Designing a minibinder against a coagulation factor 5/8 type-like protein

A tyrosine sits on a loop of the target, offering a ring to pack against and a hydroxyl group for hydrogen bonding. The target is a coagulation factor 5/8 type-like protein from Myxococcaceae, and its partner here is a 68-residue minibinder. All structures below are computed, and every verdict on binding is a prediction drawn from a modeled interface, not a measurement.

Target sequence: MSLLHDFLLREEGTHRYEDHRAWMNAPQALHLHDDVVQYLNDTLLWIPALNPATRKCPMEPVQGLCHYGPTIINRSGGRIAAQIFQHWADLFACGPEQMVLTGGWCTEPDGRQHYNKLEVQRDPLVSTLRTLATWARQAEAGSHFIYHWGI

Starting binder: GEKRERRLYIPAEDLKDVDTEDLKEIEEFAKELLKEFGIEKVEVTHIAKMTTPSGELLRARVDVIIEN

That tyrosine is target Y68, which meets binder D14, L33 and F37. The binder's first strand runs past target D34, D35 and I151, while its second pairs backbone to backbone with target W105 and T107. Each mutant is made from the working design, meaning the best binder so far, and is compared with it.

1. What happens with F37V/R61F, in the binder's helix and third strand? Predicted binding is reduced. F37 rests against target Y68 and G69, and R61 hydrogen-bonds to target N116. Valine has less reach than phenylalanine, and phenylalanine cannot supply arginine's hydrogen bond. Either loss could matter, but the mutant has no reliable modeled placement, and the starting design stays.

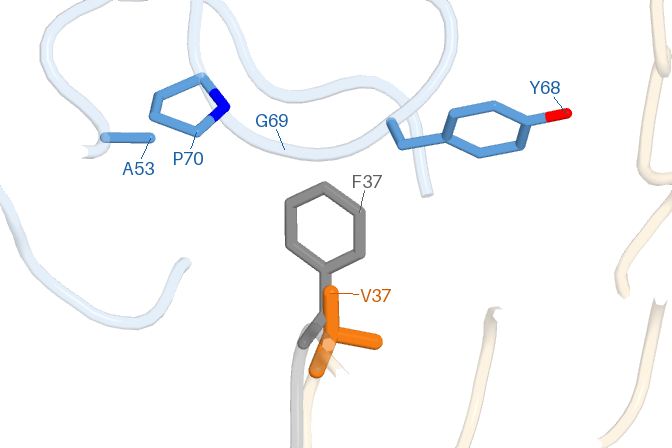
Binder change F37V near target A53, Y68, G69 and P70, with the old side chain gray, the new one orange and target residues blue. Throughout, dashed lines are the polar contacts of just the one model drawn; only those that persist from model to model count as bonds in the text.

2. How does L33F, in the helix, fare on its own? It is predicted to impair binding and is dropped. Binder L33 lies against target Y68. Phenylalanine is also hydrophobic, so its larger, stiffer shape may be the difficulty, although the mutant's position is too uncertain to show a clash.

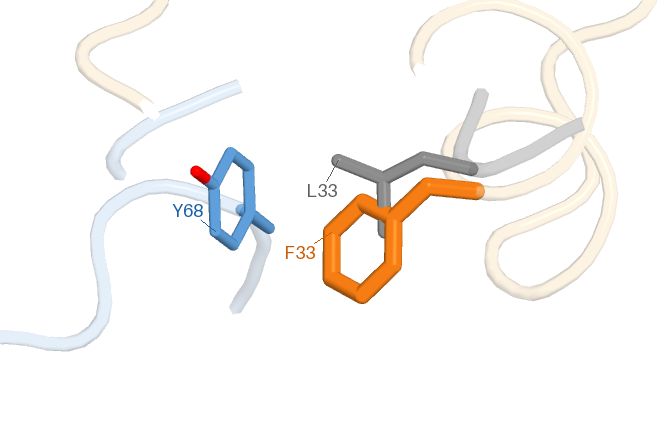
Binder change L33F beside target Y68.

3. What if the helix and two loop positions change together, as D14F/L33R/N68F? Predicted binding is reduced, and none is kept. Binder D14 hydrogen-bonds to target Y68, L33 packs against that tyrosine, and binder N68 touches target R21. The changes remove a hydrogen-bonding side chain, put a charge in a hydrophobic contact and enlarge the last residue. Without a dependable pose, their effects cannot be separated.

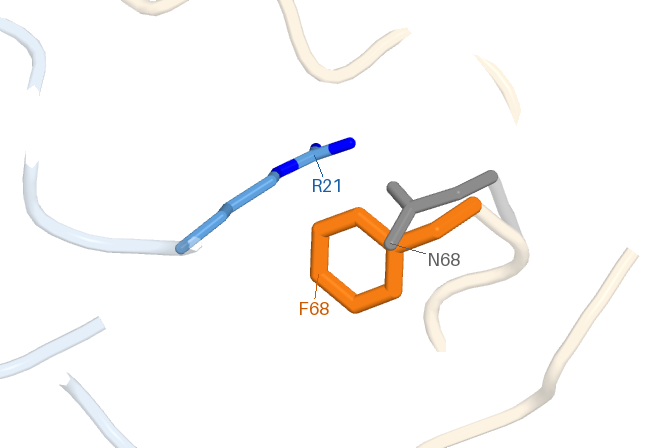
Binder change N68F near target R21, with the mutant laid onto the earlier design's pose.

4. Does R7V/I10M/I47Y, across the first two strands, help or hurt? It is predicted to impair binding greatly and is set aside. Binder R7 packs against target L3 and D34 and forms a salt bridge with target D35, whereas I10 and I47 only graze the target. Losing the positive charge beside two aspartates is a plausible cause, but the change is not isolated and no trustworthy complex emerges.

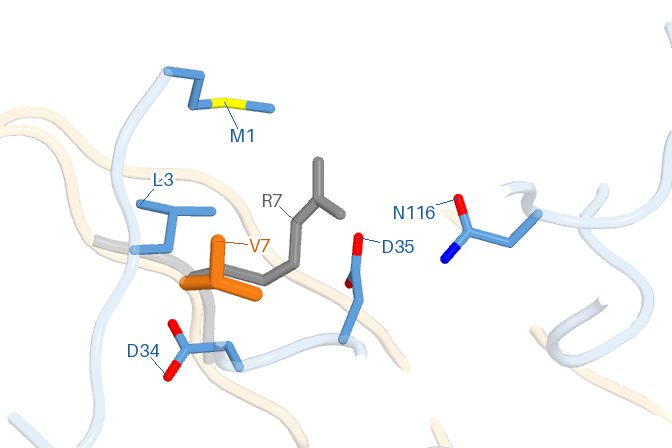
Binder change R7V near target L3, D34 and D35, with the mutant superimposed on the earlier design's pose.

5. What follows from Y9W/E36R, in the first strand and helix? Predicted binding is reduced, so the starting design remains. Binder Y9 hydrogen-bonds to target D35 and leans on target D34 and Q38, while E36 forms a salt bridge with target R55. Tryptophan lacks the hydroxyl, and arginine reverses the charge. Either might contribute, though the new contacts are unresolved.

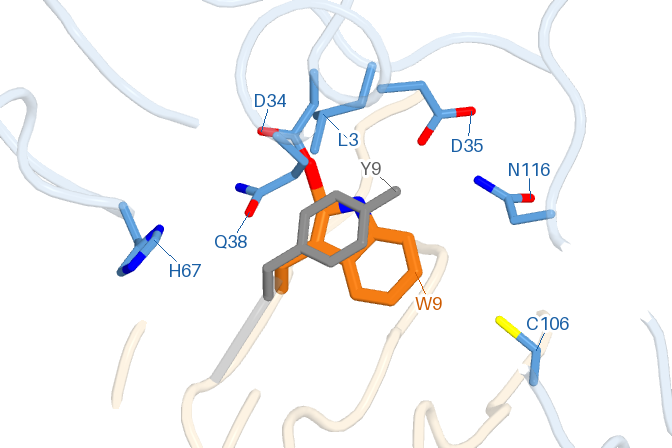
Binder change Y9W among target D34, D35, Q38 and H67.

6. How about R7K/Y9I/R59Y, in the first and third strands? This combination is predicted to impair binding and is discarded. Binder R7 and Y9 both engage target D34 and D35, and R59 touches target Q38. Lysine keeps the charge but lacks arginine's broad hydrogen-bonding tip, and isoleucine has no polar group. The mutant cannot be placed reliably enough to say which difference counts.

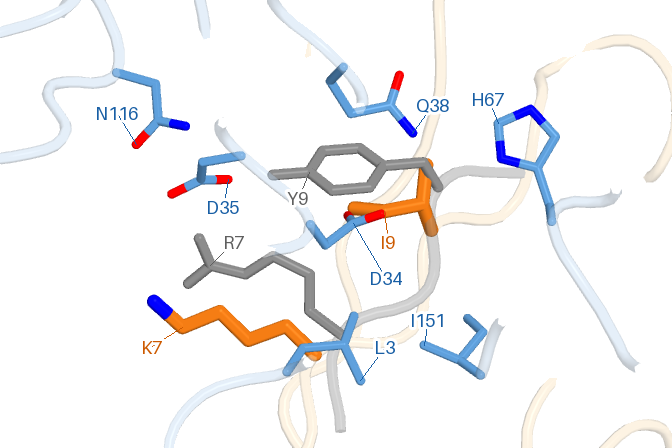
Binder changes Y9I and R7K near target L3, D34, D35 and Q38.

7. What does P11K do in the first strand? Predicted binding is reduced, and proline stays. Binder P11 sits against target H67. A long, charged lysine may fit there less well than the compact ring, or may loosen a backbone that proline restrains. No convincing pose is available to decide.

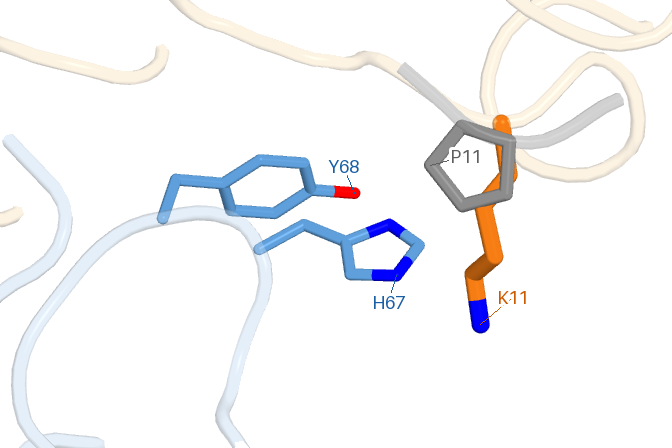
Binder change P11K beside target H67 and Y68.

8. Where does Y9W/I47N/N68D, spanning two strands and the chain's end, lead? To reduced predicted binding, so it is not carried forward. In the working design, Y9 hydrogen-bonds to target D35, I47 brushes target T107 and P109, and N68 meets target R21. Both mutants containing Y9W fare poorly, which casts suspicion on the bulky tryptophan, but each has other changes and an uncertain placement.

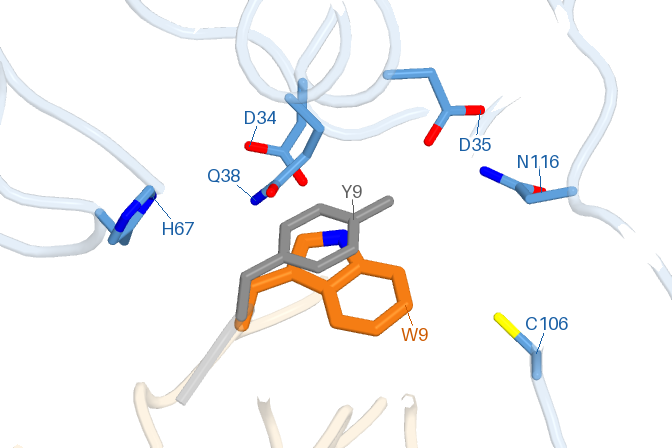
Binder change Y9W near target D34, D35, Q38 and N116.

9. Does R4I, early in the first strand, make a difference? Predicted binding is essentially unchanged, and the starting design is retained. Isoleucine packs against target M24 as arginine does, suggesting that this contact needs no charge. The salt bridge from binder E36 to target R55 disappears without an evident net cost.

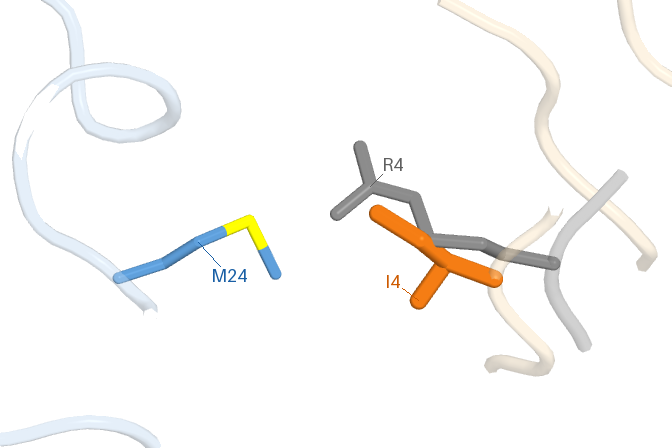
Binder change R4I beside target M24.

10. What comes of reversing a charge in the opening loop with E2K? Predicted binding is improved, and this mutant becomes the working design. Neither side chain holds a steady contact with the target, and binder E36 loses its salt bridge to target R55. The contacts do not explain the gain.

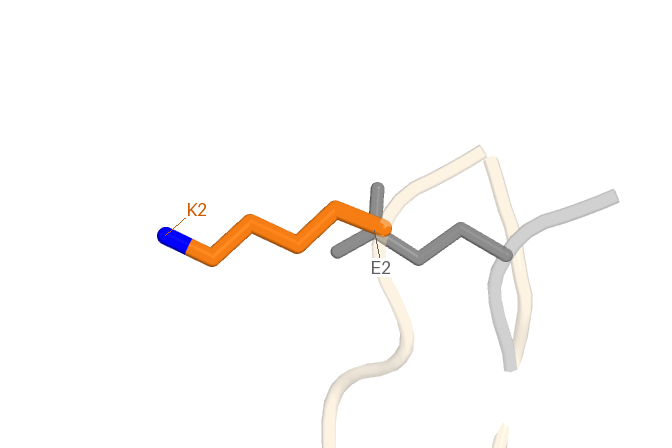
Binder change E2K, with no target residue close enough to be drawn.

11. How does the binder respond to R7E/L33V/F37L, in the first strand and helix? Predicted binding is sharply reduced, and the changes are dropped. R7 forms a salt bridge with target D35, L33 touches target Y68, and F37 contacts target Y68, G69, W149 and I151. Glutamate could repel the aspartates, while the smaller helix residues could leave gaps. Both ideas are inferences, since the mutant has no settled pose.

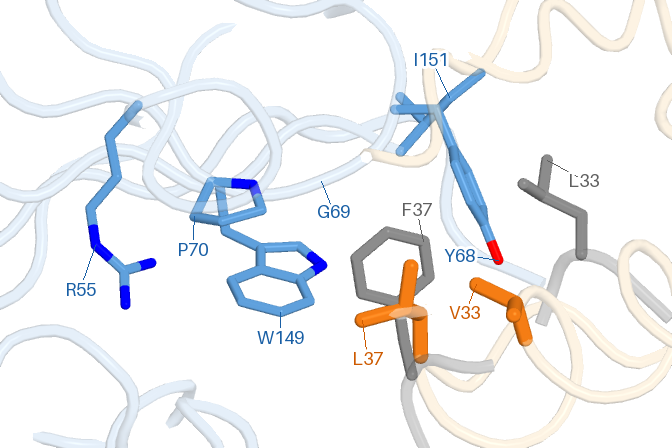
Binder changes F37L and L33V near target Y68, G69, W149 and I151.

12. What about Y9I alone? It is predicted to impair binding, so the working design stands. Binder Y9 packs along target D34, D35 and Q38 and hydrogen-bonds to D35. Isoleucine's contacts cannot be assigned, but a branched hydrocarbon seems poorly suited to such polar neighbors.

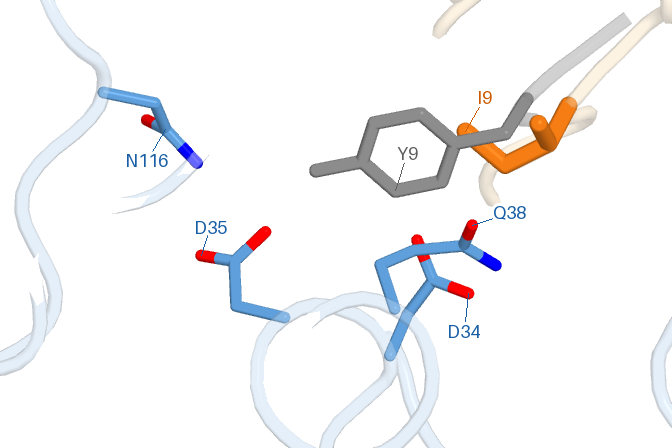
Binder change Y9I near target D34, D35, Q38 and N116.

13. What is the effect of R4L/K49W, in the first and second strands? The pair is predicted to improve binding, and both changes enter the working design. L4 packs against target M24, which R4 only skims at this stage. W49 keeps the backbone hydrogen bond to target T107 and adds packing across target T107, E108 and P109. Binder G38 also gains a backbone hydrogen bond to target R21. Broader nonpolar contact may explain the result, though neither change can take sole credit.

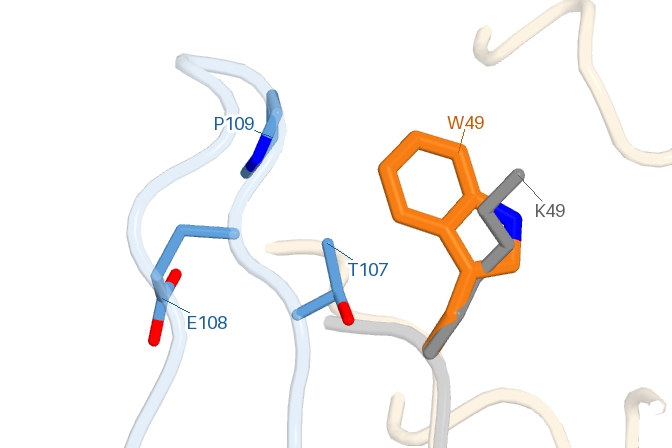
Binder change K49W beside target T107, E108 and P109.

14. How does K2E/Y9N/R59Y, in the opening loop and two strands, turn out? Predicted binding is greatly improved, and all three changes are carried forward. The restored E2 hydrogen-bonds to target N25. N9 hydrogen-bonds to target D34, replacing tyrosine's bond to target D35, while Y59 loses arginine's faint touch on target Q38. Elsewhere, binder R7 trades a backbone hydrogen bond to target D34 for a salt bridge, L4 reaches target N25, and M50 meets target W105, although binder G38 and N68 let go of target R21. A small polar residue at position 9 may let the strand settle against the aspartates, but its share of the gain is unknown.

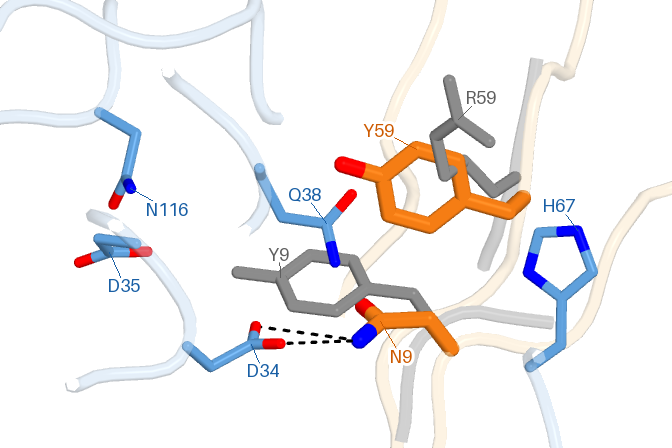
Binder changes Y9N and R59Y near target D34, D35 and Q38.

15. What happens when E36L removes a charge from the helix? Predicted binding stays about the same, and glutamate is kept. Binder E36 here has a salt bridge with target R55 and a backbone hydrogen bond to target R21, whereas leucine merely grazes target R55. The bridge appears to add little, perhaps because water competes for both charges.

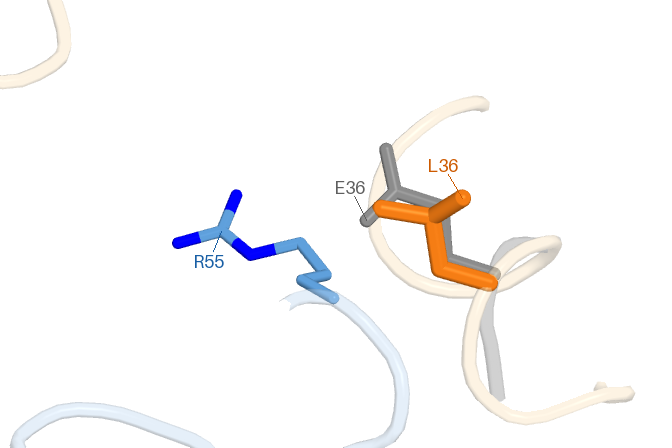
Binder change E36L beside target R55.

16. Does E36R/R61T/D63K, in the helix and third strand, shift the balance? Predicted binding is effectively unchanged, so the mutant is not adopted. R36 has no lasting target contact, and T61 gives up a salt bridge with target D35 and a hydrogen bond to target N116. K63 touches target L3 as aspartate does. Binder E5 gains packing on target L3, while binder L4 and N68 part from target N25 and M24, respectively. The lost polar links seem dispensable, unless other effects offset them.

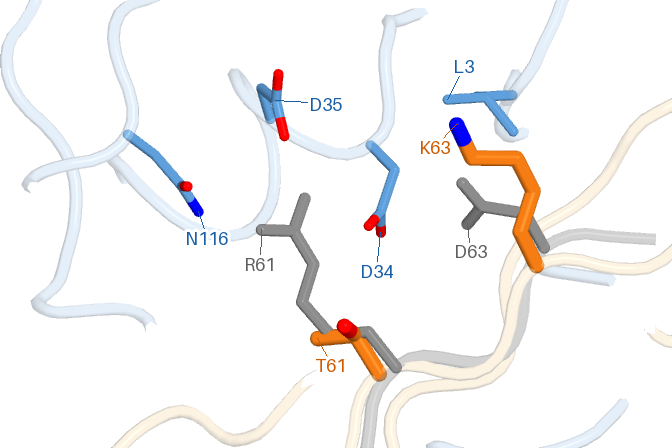
Binder changes R61T and D63K near target L3, D34, D35 and N116.

17. What results from I39Y/V64M, in the loop after the helix and the third strand? There is little change in predicted binding, and the working design stays. Y39 exchanges packing on target M24 for a hydrogen bond to target H20 and packing on target R21. M64 loses a marginal touch on target I151, binder N68 shifts from target M24 to R21, and binder L4 leaves target N25. Gains and losses may roughly cancel.

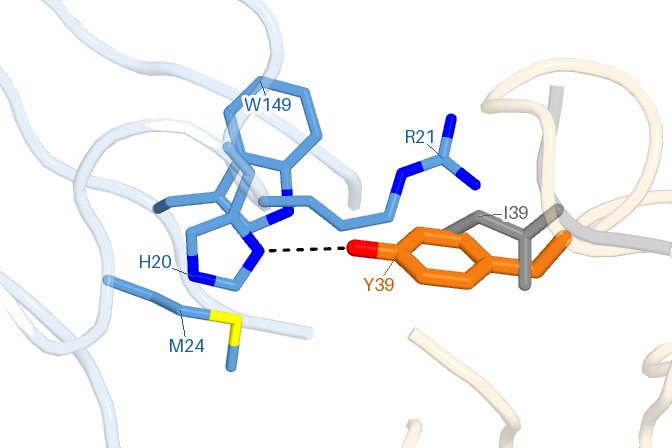
Binder change I39Y near target H20, R21, M24 and W149.

18. How does E5S/L33W, in the first strand and helix, compare? Predicted binding is strongly reduced, and neither change is kept. Binder E5 hydrogen-bonds to and packs against target S2 and pairs its backbone with target L3, while L33 rests on target Y68. Serine may be too short, or tryptophan too large, which would agree with L33F. The modeled complex is too uncertain to tell.

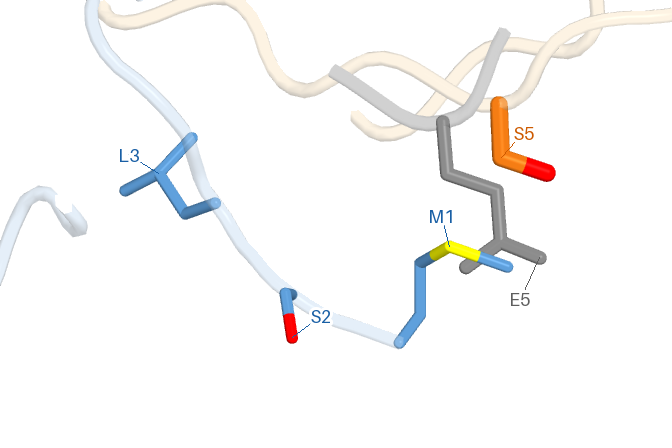
Binder change E5S beside target M1, S2 and L3.

19. What does Y59R/I66F do in the third strand? It is predicted to improve binding and becomes the working design. Neither Y59 nor I66 has a steady target contact. R59 now packs against target Q38, and F66 reaches target M24 and I151, hydrophobic partners that suit an aromatic ring. Binder E5 adds packing on target L3, and binder G38 and I39 engage target R21. Both changes add contact, so either or both may account for the gain.

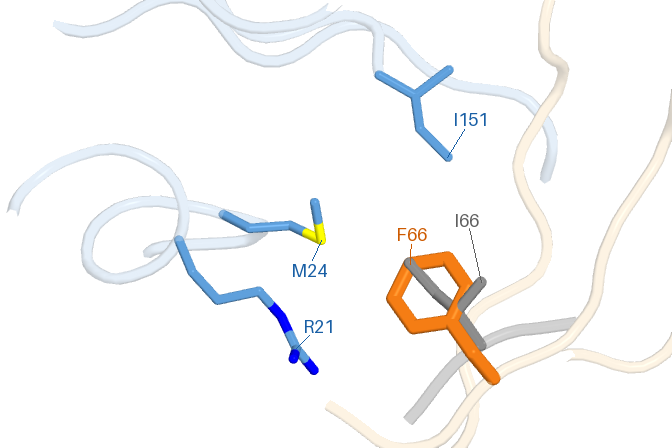
Binder change I66F near target R21, M24 and I151.

This last mutant is the best design overall, with a confidently modeled interface and greatly improved predicted binding over the start. Positions 2 and 59 are back to their original residues, leaving the net changes R4L/Y9N/K49W/I66F.

Final binder: GEKLERRLNIPAEDLKDVDTEDLKEIEEFAKELLKEFGIEKVEVTHIAWMTTPSGELLRARVDVIFEN

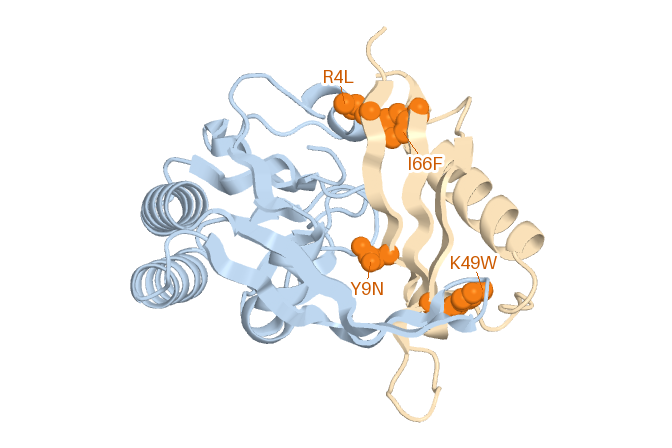
The whole final complex, with the target pale blue, the binder pale orange and side chains that differ from the start shown as orange spheres.

Around target H67 and Y68, the predictions favor keeping proline at binder position 11 and leucine at 33. Binder D14 and F37 also contact this loop, though they are changed only in combinations. Facing target D34 and D35, the favored residues are arginine at 7 and a hydrogen-bonding side chain at 9, asparagine in the best design. Backbone pairing through binder positions 5, 49 and 51 ties the chains together, and the favored designs add hydrophobic packing: leucine at 4 on target M24, phenylalanine at 66 on target M24 and I151, and tryptophan at 49 across target T107 to P109.

Binder positions 36, 39, 63 and 64 appear more tolerant. The predictions argue against isoleucine at 9, lysine at 11 and phenylalanine at 33. With less certainty, because the evidence comes from combined changes, they also discourage replacing R7, shrinking F37 or placing tryptophan at 9 or 33.